A protein surface that mixes exposed hydrocarbon with charged side chains poses an awkward problem: a binder has to cover the greasy parts without stranding the polar groups beside them. The site here, on a putative pre-16S rRNA nuclease from Actinomycetota, is such a surface, with leucines, isoleucines and acidic residues spread over helices, strands and a loop. All structures and binding effects described here come from computation, and none was measured.

The target sequence is: MIIQGSRLAIDYGDRRIGVAKSDNSRLIASPLMTLDDAQSLEQISFRIKEIAQANFVTVIYVGLPLHLSGSQGSSSDKARAFAGVLLQTMPEGISVRLLDERLTTTSALQDLRRTGQKSSKENIDQLAAVKILEFALEIERTSGELAGHEVR

The starting binder, a 72-residue helical miniprotein, is: NRDDEVYKEFMRIVRKRVDAESNKEKRKWNRKLKRFLEKQGKRAEGYSPFLQLTIEIRMKQAERVDEIFAQQ

A model of the two together, with the target as the first chain:
């Protein structure tokens, strides 16, 4: 039986972190906020803990950015490191999972992230987080299992 | 500007929908969202590429939400 409660999804970036949340019945994914990375990973993780507790979250999905290169220190390494700090911060009952966001992003969204005006970047990040969350919720509904891979 | 006002109203509706306590209220706000997005979709060529994409994606999502409710 899949754990109840709501979900968060996070689009982790070097400069901005997009956050989306679900409703309590995991039917709806909705944009929530963008966090500025001027804070440390620990400070950001604490903010997410407060948000998660306030919204009765039981699973946090962290998107893994897609790149086919094998480059070291890639965006996926940074997302994994962030997910690790996040897990260390979360209380018992909130798990953290990494989710391949390759299937959540359209070419149009990728183009906007690359070329979009600075004033819309926060909203673009939140839309990206919504697509990650929607993908996770659909996997949960169709498979009966949590999406992605558990962070240990 | 006009894009900002449209996006603000979009956000107000989606926040009401996600925070609704009952499925009846979630369905009510989902219908309001669909009507809003349909109206804005008729005007979409005048909006920024981000708002155009938002309208497109969120309309499909709102239709999926209706499908899920119909299965209950």
């Amino acid at each position: 039986m899949i754990i109840q409660g709501s979900r968060l999804a996070i689009d982790y970036g070097d400069r901005r972190i997009g956050v989306a949340k679900s409703d309590n019945s995991r039917l709806i994914a909705s944009p929530l906020m963008t966090l500025d990375d001027a804070q440390s990973l620990e400070q950001i993780s604490f903010r997410i803990k407060e948000i998660a507790q306030a919204n009765f979250v039981t699973v946090i999905y962290v998107g893994l950015p897609l790149h086919l290169s094998g480059s070291q220190g890639s965006s996926s390494d940074k997302a994994r490191a962030f997910a690790g700090v996040l897990l260390q911060t979360m209380p018992e009952g909130i798990s953290v999972r990494l989710l391949d966001e390759r299937l959540t992003t359209t070419s149009a969204l990728q183009d906007l992230r690359r070329t979009g005006q600075k004033s819309s970047k926060e909203n673009i990040d939140q839309l990206a987080a919504v697509k990650i969350l929607e993908f996770a919720l659909e996997i949960e509904r169709t498979s009966g299992e949590l999406a992605g891979h558990e962070v240990r | 500007n006009r894009d900002d006002e449209v996006y603000k109203e979009f956000m107000r509706i989606v926040r009401k929908r996600v925070d609704a306590e009952s499925n009846k209220e979630k369905r009510k706000w989902n219908r309001k969202l669909k009507r809003f997005l349909e109206k804005q979709g008729k005007r979409a060529e005048g909006y920024s590429p981000f708002l155009q994409l938002t309208i497109e994606i969120r309309m499909k999502q709102a239709e999926r939400v209706d499908e899920i409710f119909a299965q209950q």

Its first two helices meet the target between Lys21 and Pro31. Its third runs from the target's Leu112 and Leu127, past Glu134 and Glu138, to Leu27. Each mutant is compared with the parent, meaning the best design so far, and edits always refer to binder positions.

What happens with R17F and W29Y together? Predicted binding is improved, and both edits are kept. The binder's Arg17, in helix 1, rested only on the target's Ile28, whereas Phe17 also covers Asp23 and Leu27. An aromatic ring plausibly suits this greasy loop better than a charged chain. Position 29, in helix 2, has no lasting target contact either way, but the pairing leaves the credit unassigned.

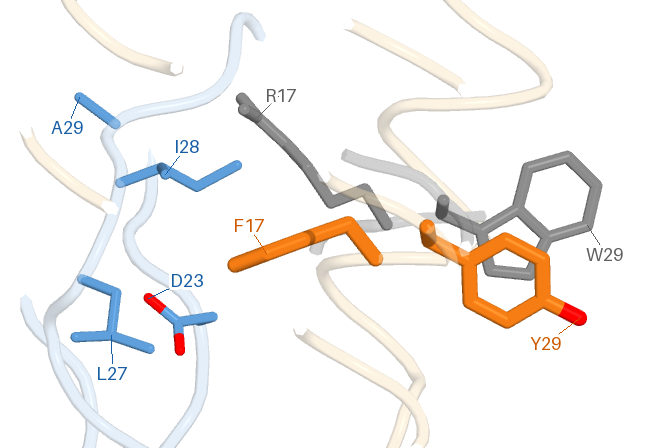
R17F and W29Y near the target's Asp23, Leu27, Ile28 and Ala29, with old side chains gray, new ones orange and target residues blue. The close-ups each come from a single predicted structure, whose polar contacts are dashed; the text follows the consensus of the predictions, so the two can differ.

How does the new parent respond to V14A with P49F? The pair is computed to be strongly unfavorable. Val14 only grazed the target's Ile28 and Ser30, and Pro49, in helix 3, only grazed its Leu112. The mutant cannot be placed reliably on the target, and such faint original contacts do not explain why.

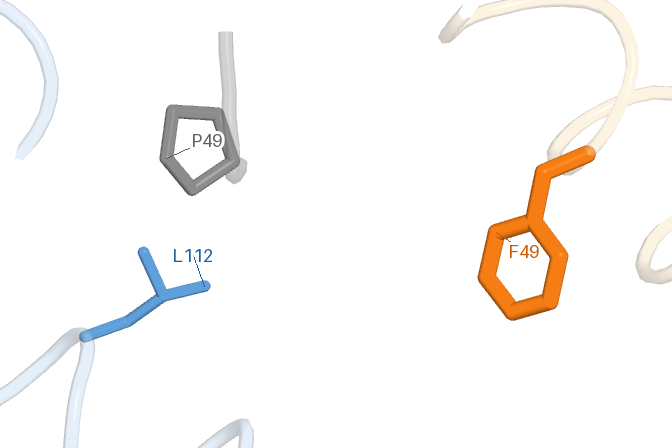
P49F beside the target's Leu112, with the mutant overlaid on the parent's pose.

What about A20V with F50L? Predicted binding is reduced. The binder's loop residue 20 loses a marginal touch on the target's Asn24. In helix 3, Leu50 keeps the phenylalanine's contacts with the target's Leu112, Asn123 and Ile124 but misses Leu127, while the binder's Val18 slips off Ile28. Either edit could be responsible.

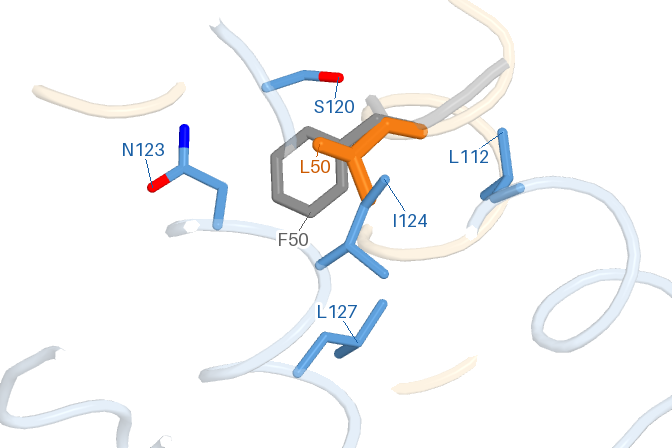
F50L among the target's Leu112, Ser120, Asn123, Ile124 and Leu127.

What does Q61R do on its own? It is computed to be favorable and joins the parent. Gln61, in helix 3, touched the target's Ile28 and hydrogen-bonded to Glu134 and the Ala29 backbone. Arg61 instead lies against Glu134, hydrogen-bonds to the Leu27 backbone and forms a salt bridge with Glu138. The binder's Arg58 also gains a bridge to Glu134, and its Arg64 no longer sits close to the target's like-charged Arg141. A better charge match across this acidic patch is a likely explanation.

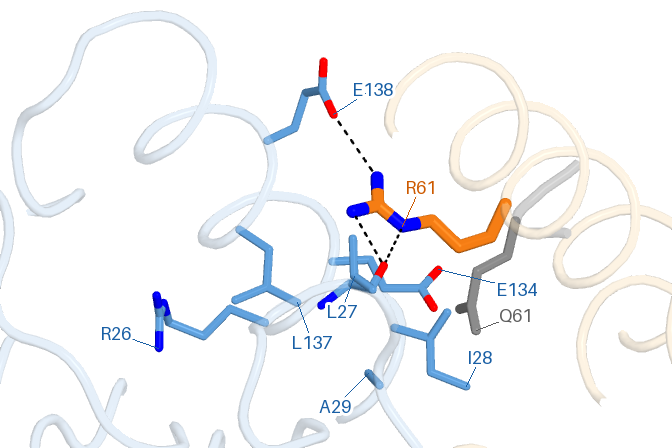
Q61R with the target's Leu27, Ala29, Glu134, Glu138 and neighboring residues.

Where do L53V and I68K lead? Predicted binding is sharply reduced, and no dependable bound pose emerges. The binder's Leu53 sat among the target's Ala108, Leu109, Leu112 and Leu127, while Ile68 lay against Leu27 and Arg141. Valine may be too short for the first site and a poorer helix former, and lysine would bring positive charge near Arg141. Their effects cannot be separated.

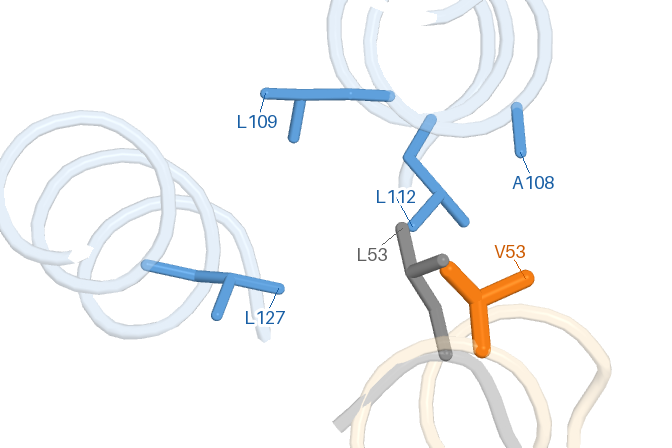
L53V overlaid on the parent's pose, near the target's Ala108, Leu109, Leu112 and Leu127.

And F50L paired with I57P? This combination is computed to be very unfavorable, again with no trustworthy pose. In the parent, Phe50 covers the patch around the target's Ile124, and Ile57 leans on its Leu127 and Lys131. Proline lacks the backbone NH needed in mid-helix, so it probably distorts helix 3, although F50L may contribute.

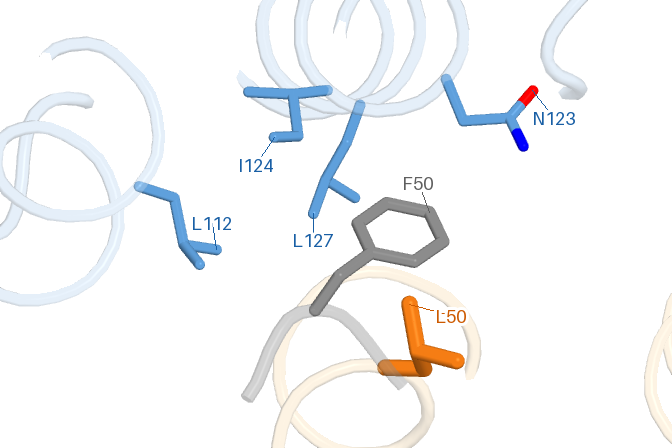
F50L overlaid on the parent's pose, beside the target's Leu112, Asn123, Ile124 and Leu127.

What comes of the charge reversal E38K? Predicted binding is essentially unchanged. Neither glutamate nor lysine at this helix 2 position holds a contact with the target, so the charge has little to act on.

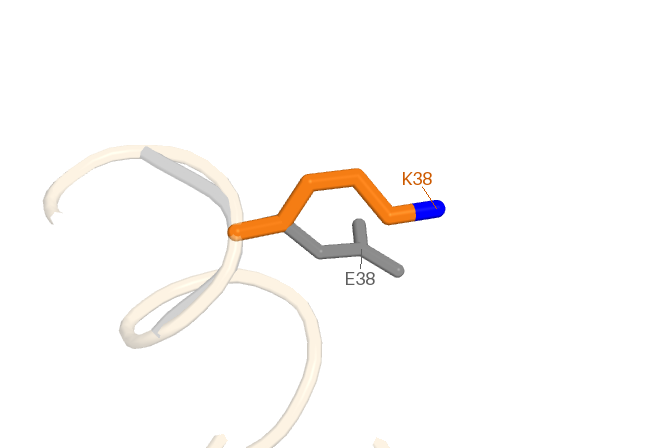
E38K, with no target residue near enough to draw.

How do R58Y and V65I fare? Predicted binding is improved, and the parent takes on both helix 3 edits. Tyr58 gives up the arginine's salt bridge with the target's Glu134, retains a hydrogen bond to the Ala29 backbone, and settles against Ile28, Ala29 and Val130. Ile65 reaches Ile28 as well as the Leu27 that valine touched. Although the binder's Val18 loses Ile28, the added nonpolar burial seems to outweigh the losses, with neither edit tested alone.

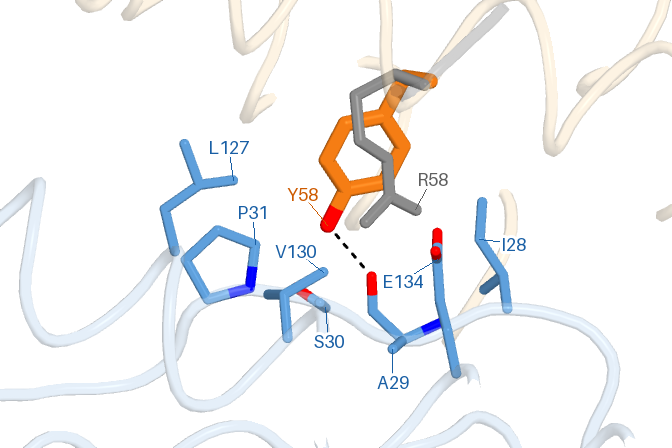
R58Y near the target's Ile28, Ala29, Val130, Glu134 and surrounding residues.

What is the effect of F17L with L53M? Predicted binding stays about level, so the parent stands. Leu17 holds the target's Ile28 but lets go of Asp23 and Leu27, while Met53 matches leucine's contacts. Methionine evidently has the reach for this hydrophobic site, and the ring at 17 appears dispensable, at least in this pairing.

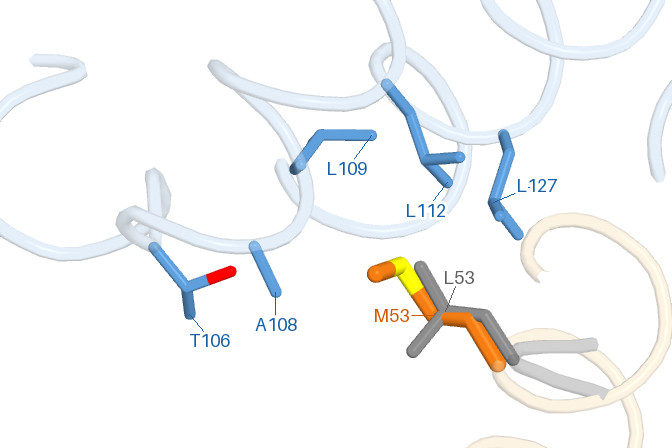
L53M among the target's Thr106, Ala108, Leu109, Leu112 and Leu127.

What does R64L bring? It is computed to be neutral. The binder's Arg64 formed a salt bridge with the target's Glu138, whereas leucine merely brushes Glu138 and Arg141. That bridge may be worth little because Arg61 already pairs with the same glutamate.

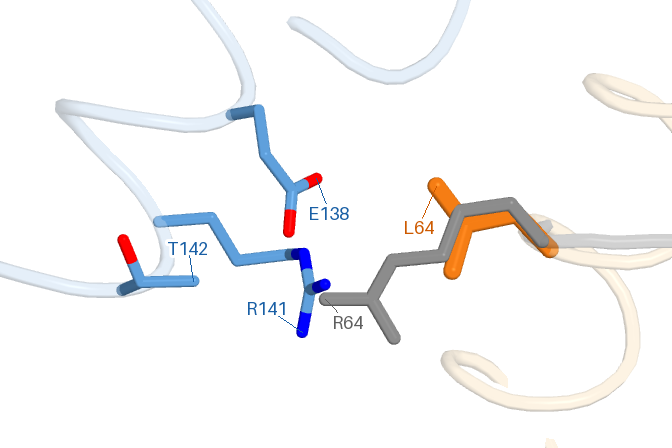
R64L beside the target's Glu138, Arg141 and Thr142.

What follows from K26V and I57Q? Predicted binding falls steeply. Lys26, in helix 2, had a salt bridge to the target's Asp23, a hydrogen bond to Asn24 and contact with Ser25, all of which valine trades for a contact with Leu27. Gln57 keeps the target's Lys131 but loses Leu127, and the binder's Phe17 and Tyr58 shed contacts too. Each edit plausibly mismatches its surroundings, one putting hydrocarbon by a polar loop and the other an amide by a leucine.

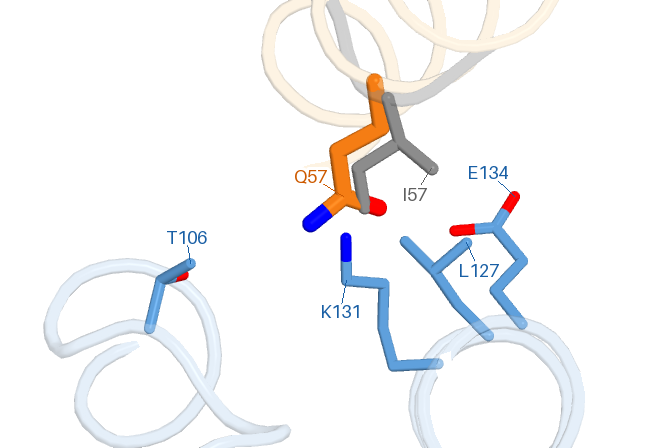
I57Q near the target's Thr106, Leu127, Lys131 and Glu134.

How about K26R with P49I? The pair leaves predicted binding much as it was. Arg26 preserves the bridge to the target's Asp23 and hydrogen-bonds to Ser25 in place of Asn24, suggesting that either cation serves. Ile49 sits more fully on the target's Leu112, but the binder's Leu53 loses that same contact.

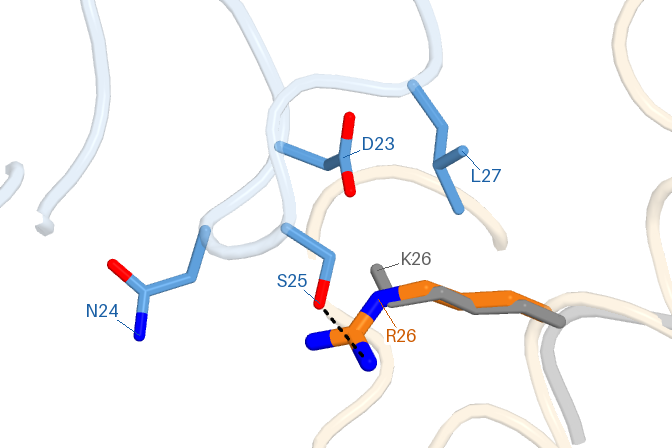
K26R with the target's Asp23, Asn24, Ser25 and Leu27.

What do R61M and R64K do together? No clear change in binding is computed. Met61 forfeits the arginine's polar bonds but lies against the target's Ile28, Ala29 and Glu134, while Lys64 bridges to both Glu134 and Glu138. The acidic patch still has a partner, which may explain why Arg61 can be replaced here.

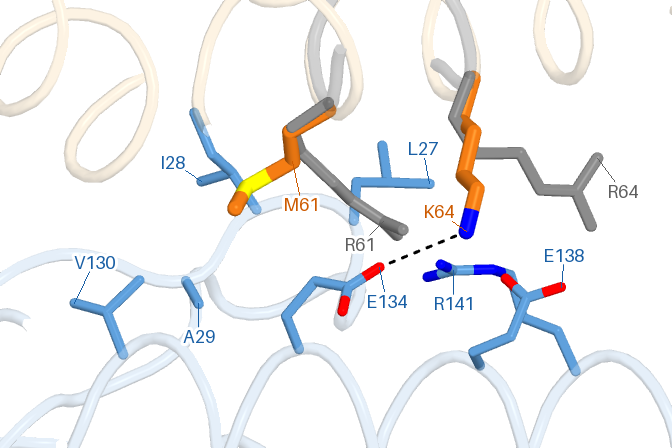
R61M and R64K near the target's Ile28, Ala29, Glu134, Glu138 and their neighbors.

Does Q52R make a difference? Predicted binding barely moves. Although position 52 belongs to helix 3, neither side chain engages the target consistently.

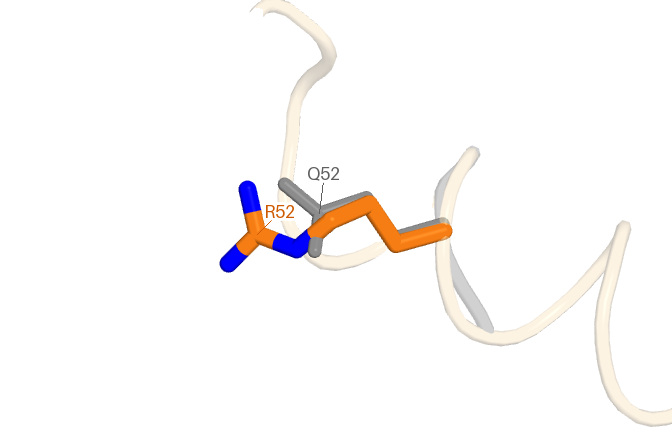
Q52R, with no target residue within drawing range.

And E21N? This edit is computed to have little effect. In the binder's loop, glutamate and asparagine alike only skim the target's Asn24.

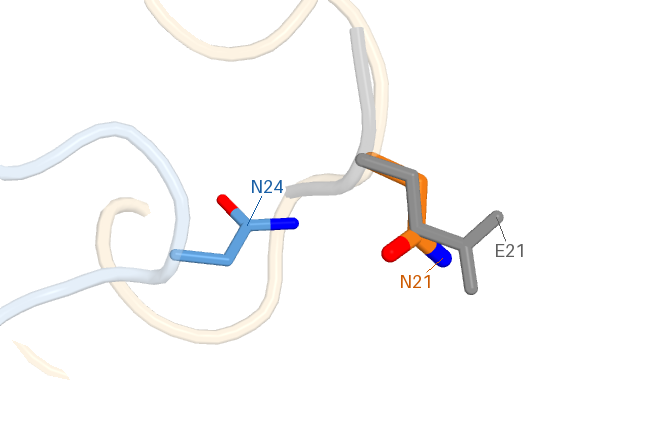
E21N beside the target's Asn24.

What results from F50I with I57F? Predicted binding is roughly unchanged. Ile50 keeps the target's Asn123, Ile124 and Leu127 and adds Leu112. Phe57 extends beyond Leu127 and Lys131 to Val130 and Glu134, while the binder's Leu53 loses Leu127. There is room for a ring at 57, but the wider coverage brings no net gain.

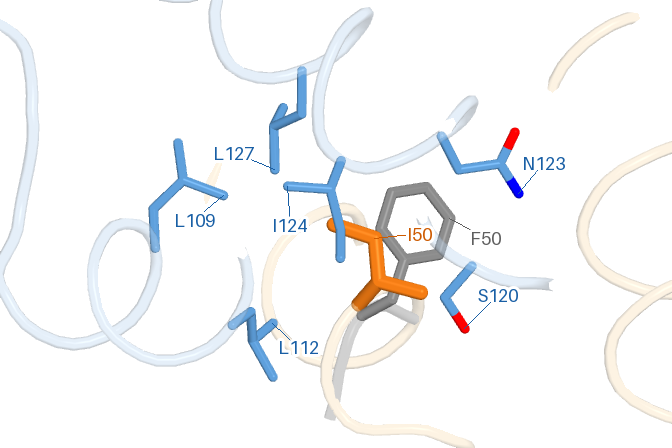
F50I among the target's Leu109, Leu112, Ser120, Asn123, Ile124 and Leu127.

What does F50T do alone? Predicted binding holds about steady, even though threonine retains only the target's Ile124 and releases Asn123 and Leu127. Position 50 thus seems tolerant, and the lost Leu127 contact is a weak explanation for the earlier drop with A20V and F50L.

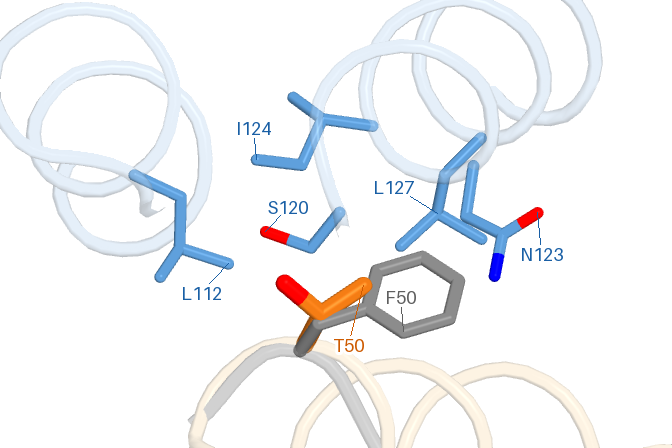
F50T near the target's Leu112, Ser120, Asn123, Ile124 and Leu127.

The best design overall carries R17F, W29Y, R58Y, Q61R and V65I. Its modelled interface is confident, and its predicted binding is far better than the starting binder's.

Its sequence is: NRDDEVYKEFMRIVRKFVDAESNKEKRKYNRKLKRFLEKQGKRAEGYSPFLQLTIEIYMKRAERIDEIFAQQ

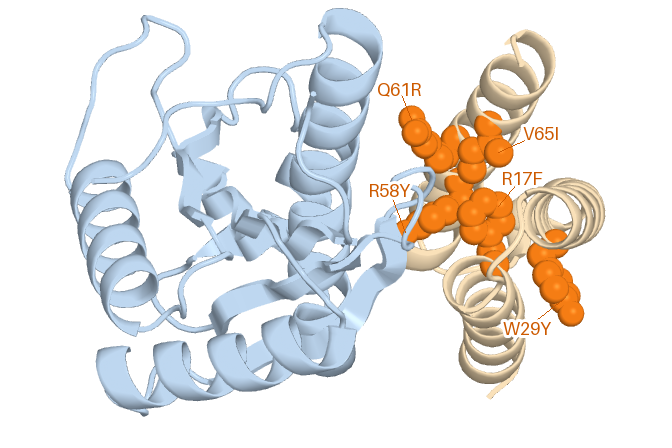
The final complex, with the target pale blue, the binder pale orange and side chains that differ from the start shown as orange spheres.

For this target, the predictions favor an unbroken helix 3 with sizeable nonpolar side chains facing the target's Leu127: leucine or methionine at binder position 53, and isoleucine or phenylalanine at 57. They favor hydrophobic cover for the target's Leu27 and Ile28, supplied by the binder's Phe17, Tyr58, Ile65, Ile68 and Phe69, with Tyr58 also bonding to the target's backbone. Positive charge fits at binder position 26, opposite Asp23, and at 61 or 64, opposite Glu134 and Glu138. Binder positions 21, 38, 50 and 52 look forgiving.

The predictions argue against proline or glutamine at binder position 57, valine at 26 or 53, and lysine at 68, as well as V14A with P49F and A20V with F50L. All of these were tested in pairs, so the warnings are firmer for the combinations than for any single edit.